Biochemist: The target is a J domain-containing protein from Chromadorea: MNRTLGDMKRAEEIKEMDPVSIKIRDWVAGKERNIRALLGSLNDVLWEGAEKWQQPRMADLLTAAQVKKSYYKACLVVHPDKQVGEEHEKLARAIFTELNDAWNAFEQAGSQSL

The starting design is a 75-residue minibinder: QDEIDRAIDANDDAMSAFIDAVVDAEEAAASSSSGGSDSAADVTEFLKQMIEYFFGLYRRLLRLLKLLRRRRRRR

The two are predicted to dock like this:
């Protein structure tokens, strides 16, 4: 019951009234739960002044270790706790959620394949 | 004020270096696990816990530094 109500609230926010949700949707389109694709296109969604992030090329994301390093370093830029009280808190939270979901999918697929 | 901001940047750099070291250690452990051990999953879980723990410390230090910056502005 409570989970269903929470799901409906999330769907209501996605009704395209929120510029952040639109930006995230456009970024994620075609890259759903694909950590390499999301990391390789993070510049498309990052705010101006997201310093020190260097977007990897696909050749830089071949091994699991390369992906893991890139994921954790992206977390330093966008982690919600780092952005609390900052101008871009809502966008950072949304980016982190998508990266975390894709990272979890990557880990599960890698465990099953090995 | 500038020293607090520099400390915030140094904390970021330290965490980035820690991430590099931990992931390299995990990769090395995985390469040496060909002896039929399932310890690669255990090492991965341990290193994930270490990263989460140090991210927690990083966050607490960041909060303290931001608090100190606010206190100086109140004076």
């Amino acid at each position: 019951m409570n989970r269903t109500l929470g799901d409906m609230k999330r769907a209501e926010e996605i009704k395209e009234m929120d510029p952040v949700s639109i930006k995230i949707r456009d970024w994620v389109a075609g890259k759903e739960r694909n950590i390499r694709a999301l990391l390789g296109s993070l510049n498309d969604v990052l705010w101006e002044g997201a310093e020190k992030w260097q977007q990897p090329r696909m050749a830089d994301l071949l091994t699991a270790a390369q992906v893991k390093k890139s994921y954790y370093k992206a977390c330093l830029v966008v982690h919600p706790d780092k952005q609390v009280g900052e101008e871009h808190e809502k966008l950072a939270r949304a980016i982190f959620t998508e990266l975390n979901d894709a990272w979890n999918a990557f880990e599960q697929a890698g465990s099953q394949s090995l | 004020q500038d020293e607090i901001d520099r400390a915030i940047d140094a904390n970021d750099d330290a965490m980035s270096a820690f991430i590099d070291a931990v992931v390299d250690a995990e990769e090395a452990a995985a390469s040496s696990s060909s002896g039929g051990s399932d310890s690669a999953a255990d090492v991965t879980e341990f290193l994930k816990q270490m990263i989460e723990y140090f991210f927690g410390l990083y966050r607490r230090l960041l909060r303290l530094l931001k608090l100190l910056r606010r206190r100086r502005r109140r004076r």

Where does it sit?

Structural biologist: All structures and binding outcomes here are computed predictions, not measurements. The binder's two helices cover a mostly helical site, where the target's Tyr72, Cys75 and Leu76 form a hydrophobic patch. Around it lie the target's Lys68, Lys69, Lys73, Asp81 and Lys82, with His79 and Glu86 in loops. Each round alters the best binder so far, the template.

Biochemist: Asp38 to Arg: good idea or bad idea for binding?

Structural biologist: Neither; predicted binding holds steady, so the template stays. Neither side chain at this helix 2 position keeps in touch with the target.

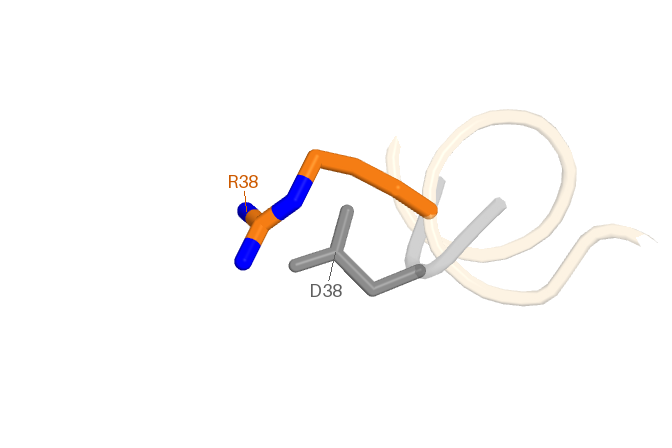
Asp38 to Arg, old side chain gray and new orange, with no target residue (blue in other close-ups) near enough to draw. Dashes in these pictures mark polar contacts in a single prediction; some don't hold up in repeat predictions, and the text doesn't count them.

Biochemist: What happens with Ser16 to Glu plus Asp24 to Tyr?

Structural biologist: Modelled binding stays put, and neither is kept. On helix 1, Glu16 forms a salt bridge with target Lys73, which serine only grazed, while Tyr24 gives up aspartate's bridge to target Lys69. Gain and loss may cancel.

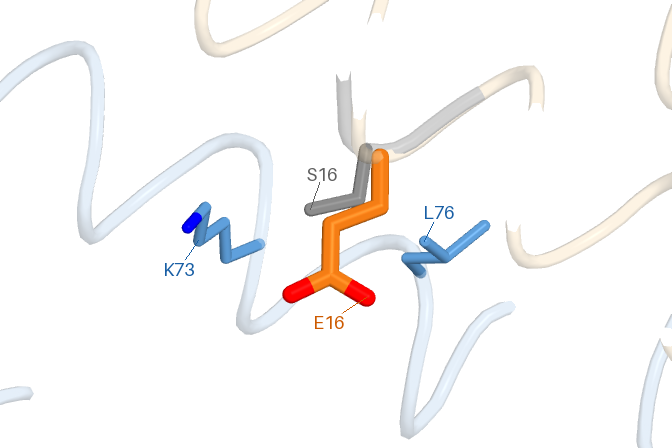
Ser16 to Glu, with target Lys73 and Leu76.

Biochemist: Would Ile51 to Met with Arg59 to Ala bind less well than the template?

Structural biologist: No, it is predicted to bind better, and becomes the template. On helix 2, Met51 rests against target Tyr72 as isoleucine did, Ala59 loses arginine's salt bridge to target Asp81, and the binder's Phe55 now reaches Tyr72 too. Flexible methionine may let the hydrophobic patch fit more snugly, but neither substitution can be credited alone.

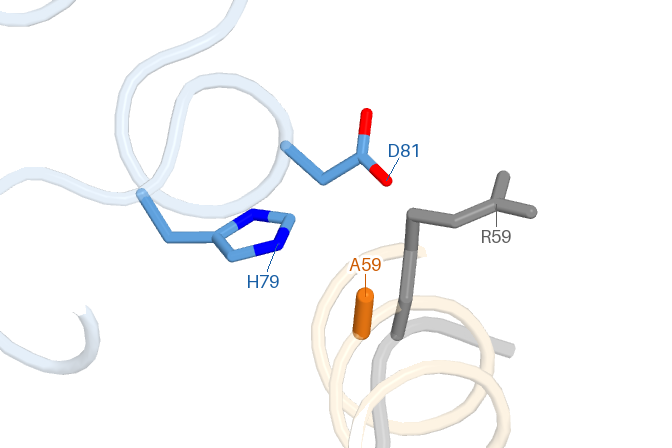
Arg59 to Ala, with target His79 and Asp81.

Biochemist: Should I expect Asp12 to Ala plus Val23 to Phe to boost binding?

Structural biologist: No, expect a decline; the template stands. Ala12 loses the salt bridge to target Lys82, and Phe23 trades valine's contact with target Ala65 for Tyr72. Despite gains elsewhere, the binder's Asp24 and Glu26 lose their bridges to target Lys69 and Lys68. The missing charge, the bulky ring or both could be responsible.

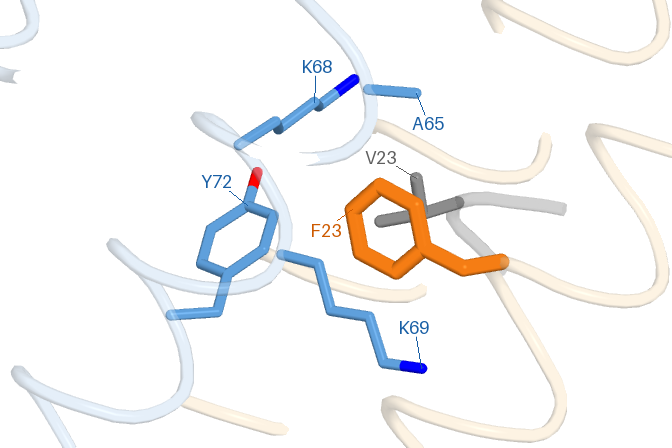
Val23 to Phe, with target Ala65, Lys68, Lys69 and Tyr72.

Biochemist: Is the binder improved by Val23 to Glu with Ala59 to Leu?

Structural biologist: It appears not; computed binding worsens, and both are dropped. Glu23 loses valine's packing against target Lys68 and forms no salt bridge, while the binder's Asp24 and Glu26 again lose theirs. Leu59 settles against target His79 as the binder's Phe55 leaves it, so either substitution may be disturbing its neighbours.

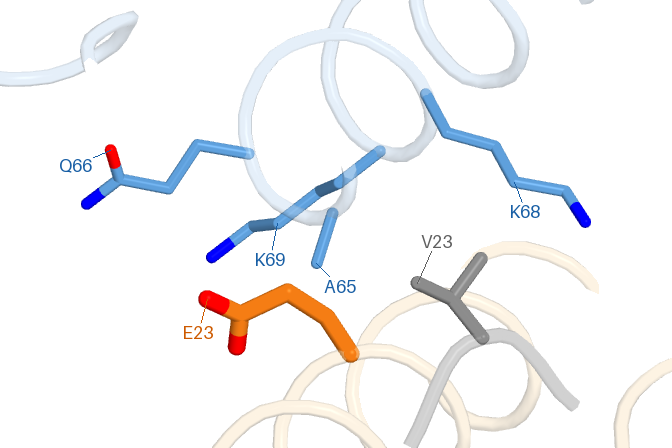
Val23 to Glu, with target Ala65, Gln66, Lys68 and Lys69.

Biochemist: Tyr58 to His with Lys66 to Leu: good idea or bad?

Structural biologist: Neither, really. Predicted binding holds, and so does the template. His58 keeps a ring against target Leu76. Leu66 abandons lysine's contacts with target Lys82 and Glu86, hinting that those are dispensable.

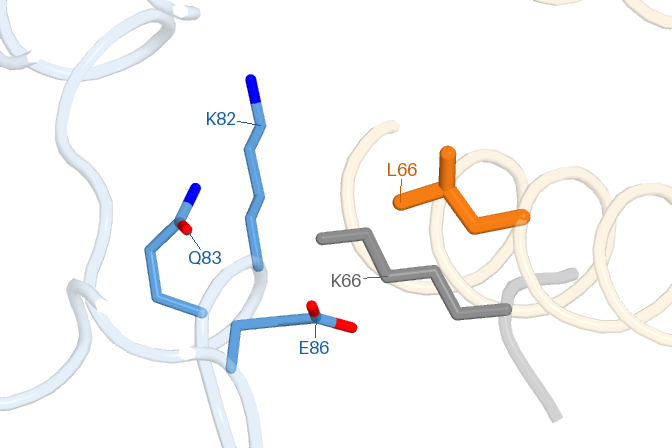
Lys66 to Leu, with target Lys82, Gln83 and Glu86.

Biochemist: Suppose we change Ile19 to Arg. What happens?

Structural biologist: Predicted binding falls sharply, so isoleucine stays. It lies on helix 1 against target Tyr72 and Leu76. With arginine the binder cannot be placed reliably, leaving its contacts unknown. A positive charge probably suits neither that hydrophobic patch nor the flanking lysines.

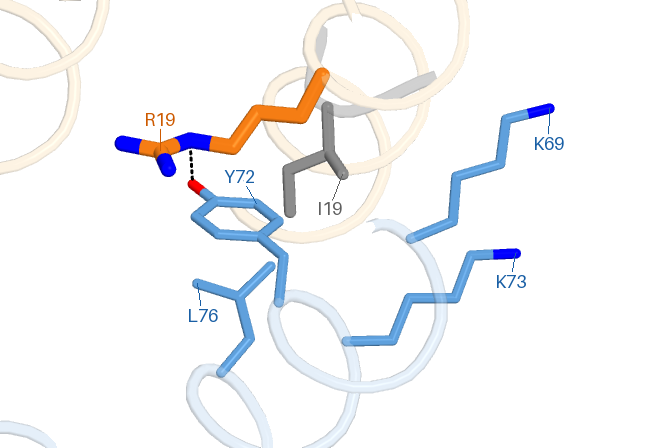
Ile19 to Arg, with target Lys69, Tyr72, Lys73 and Leu76.

Biochemist: Would the Tyr58 to Met variant bind less well?

Structural biologist: Yes, less well in the prediction, and it is set aside. Methionine fails to keep tyrosine's contact with target Leu76, and the binder's Lys66 and Arg69 lose polar links to target Lys82 and Glu86. A rigid ring may support this region better than a flexible chain.

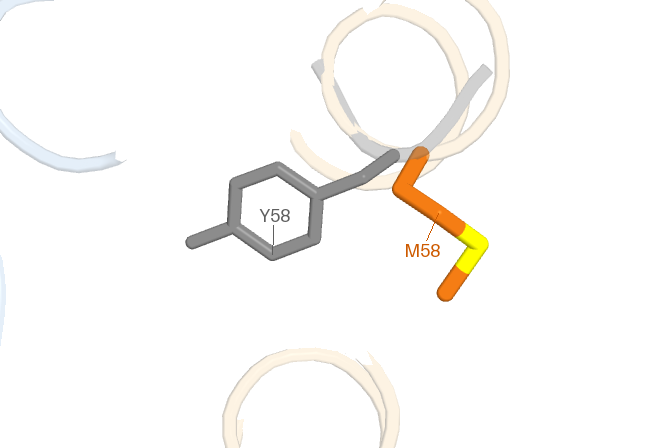
Tyr58 to Met, the old binder overlaid on the new pose, with no target residue near enough to draw.

Biochemist: Should I expect a boost from Phe55 to Leu plus Arg63 to Glu?

Structural biologist: No, expect a decline; neither carries forward. Phe55 spans target Tyr72, Cys75, Leu76 and His79, whereas the smaller leucine reaches only Leu76. Arg63 skims target Asp81, but Glu63 puts a negative charge near target Glu86. Lost packing and repulsion are both plausible causes.

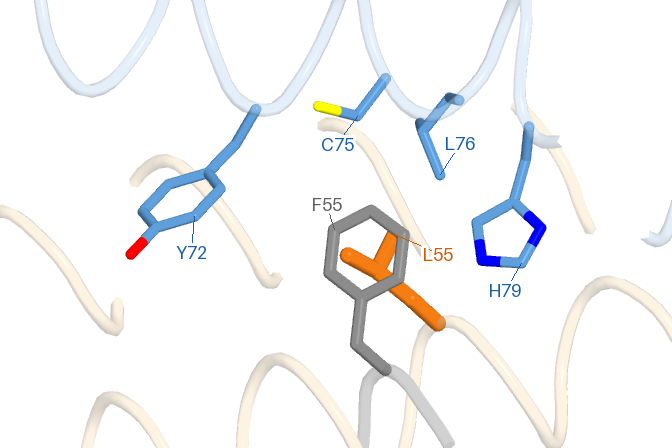
Phe55 to Leu, with target Tyr72, Cys75, Leu76 and His79.

Biochemist: Is the binder improved by Glu27 to Phe with Leu62 to Glu?

Structural biologist: It appears not; modelled binding is about the same, and the template remains. Phe27 leans on target Ala64 and Ala65, where glutamate made little contact. Glu62 keeps leucine's packing against target Lys82 and adds a salt bridge, but approaches target Glu51, a like charge. The binder's Asp12 also loses its bridge to Lys82, so the gains may be offset.

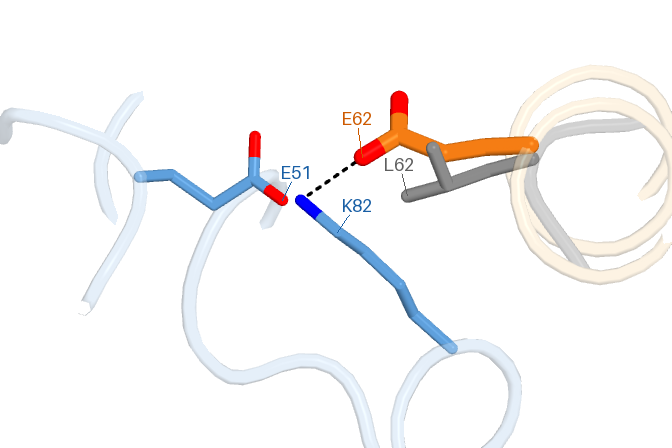
Leu62 to Glu, the old binder overlaid on the new pose, with target Glu51 and Lys82.

Biochemist: Tyr58 to Phe: good idea or bad?

Structural biologist: Predicted binding drops, so tyrosine stays. The ring still meets target Leu76, but the binder's Arg69 loses its bridge to target Glu86. A polar ring may be preferred, which would fit histidine too, though the contacts reveal no direct role for the hydroxyl.

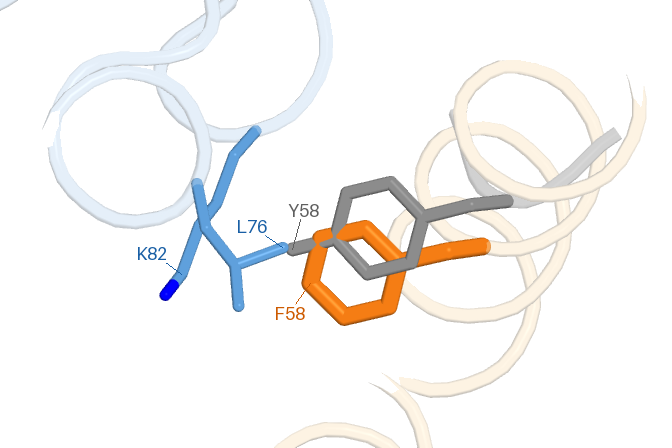
Tyr58 to Phe, with target Leu76 and Lys82.

Biochemist: What happens to binding with Lys66 to Ala?

Structural biologist: It is predicted to increase, giving a new template. Lysine's hydrogen bond to the backbone of target Lys82 and its bridge to target Glu86 disappear, and alanine merely brushes target Asp81 and Val84. However, the binder's Leu62 gains contact with target His79. Perhaps a side chain smaller than lysine or leucine lets helix 2 settle better.

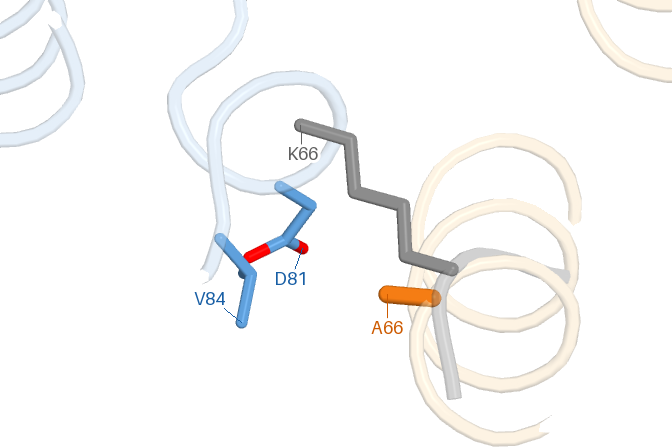
Lys66 to Ala, the old binder overlaid on the new pose, with target Asp81 and Val84.

Biochemist: Would Arg69 to Phe bind less well than that template?

Structural biologist: Yes, the predicted loss is large, and arginine is retained. It hydrogen-bonds to the backbone of target Lys82 and pairs with target Glu86, apparently anchoring this end of helix 2. Phenylalanine can do neither and finds no lasting contact.

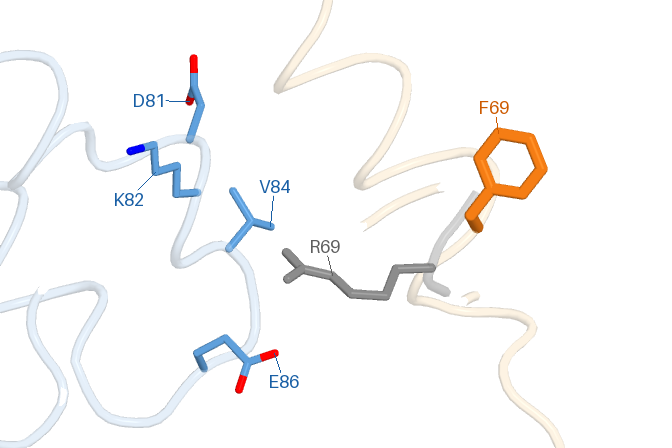
Arg69 to Phe, with target Asp81, Lys82, Val84 and Glu86.

Biochemist: Should I expect Glu3 to Pro plus Arg74 to Ala to boost binding?

Structural biologist: Yes, a boost is predicted, and both join the template. These positions near the binder's ends have no stable target contact before or after. The binder's Ile19 gains packing against target Lys73, but that also occurs in poorer variants, so the contacts don't explain the improvement.

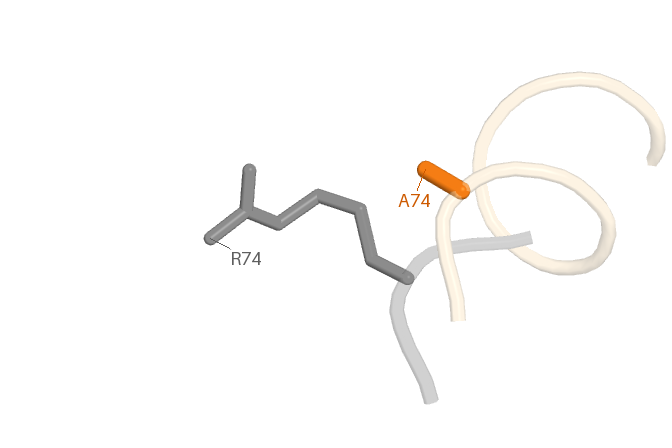
Arg74 to Ala, with no target residue near enough to draw.

Biochemist: Is the binder improved by Thr44 to Arg?

Structural biologist: It appears not; computed binding hardly changes, and threonine stays. Neither residue engages the target from this part of helix 2.

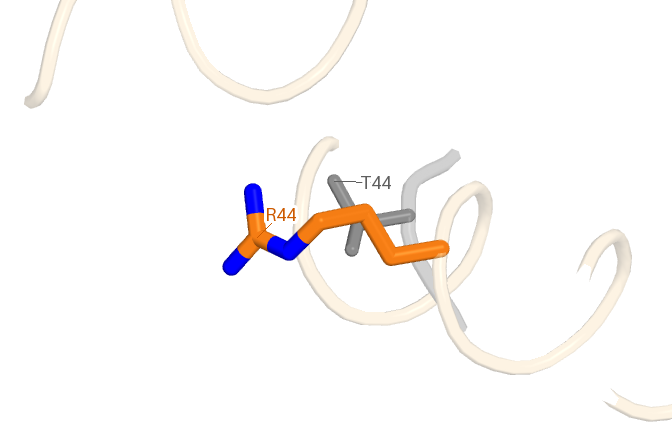
Thr44 to Arg, with no target residue near enough to draw.

Biochemist: Ala21 to Asp with Leu57 to Ala: good idea or bad?

Structural biologist: Neither; predicted binding holds steady, and the template is unchanged. These positions, one on each helix, make no persistent target contact in either form.

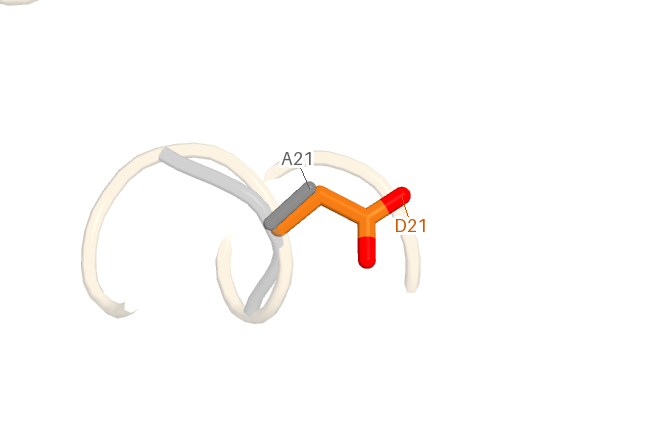
Ala21 to Asp, with no target residue near enough to draw.

Biochemist: And what happens with Asp9 to Val?

Structural biologist: Modelled binding stays put, so aspartate remains. Neither side chain holds onto the target from this spot on helix 1. The binder's Phe55 picks up target Phe96, without evident benefit.

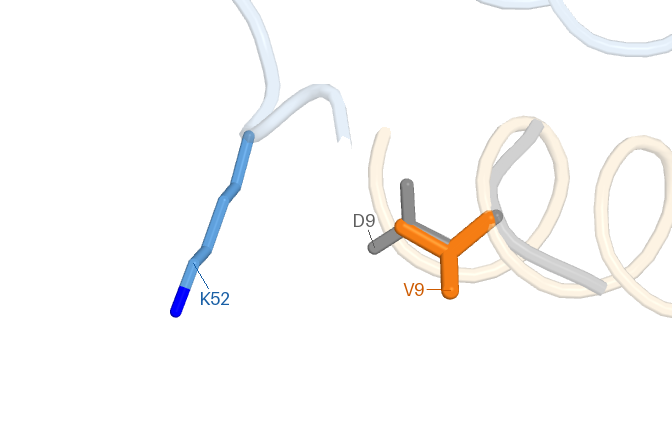
Asp9 to Val, with target Lys52.

Biochemist: Which design comes out best?

Structural biologist: The one carrying Glu3 to Pro, Ile51 to Met, Arg59 to Ala, Lys66 to Ala and Arg74 to Ala: QDPIDRAIDANDDAMSAFIDAVVDAEEAAASSSSGGSDSAADVTEFLKQMMEYFFGLYARLLRLLALLRRRRRAR

It is predicted to bind far better than the start, with a confidently modelled interface.

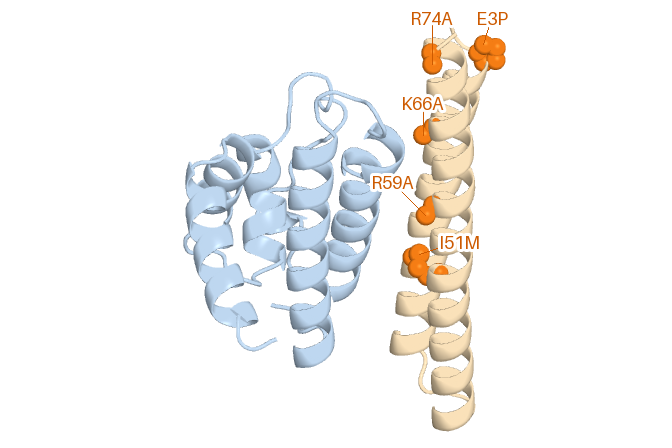
The whole final complex, target pale blue and binder pale orange, with side chains that differ from the start as orange spheres.

Biochemist: So what does this target want from a binder?

Structural biologist: The predictions favor hydrophobic cover for the target's Tyr72 and Leu76, supplied by the binder's Met15, Ile19, Met51, Phe55 and Tyr58. Single substitutions support isoleucine at 19 and a ring, probably polar, at 58. The case for a broad aromatic at 55 and compact valine at 23 rests on paired changes.

Around that centre, the modelled binder's Asp12, Asp20, Asp24 and Glu26 pair with target lysines, while its Arg63, Arg69 and Arg73 meet target Asp81 or Glu86. More salt bridges are not automatically better, since alanine outperforms lysine at binder position 66. Above all, the predictions favor keeping Arg69's link to the target's Lys82 backbone and Glu86, and avoiding a long, positively charged side chain at binder position 19.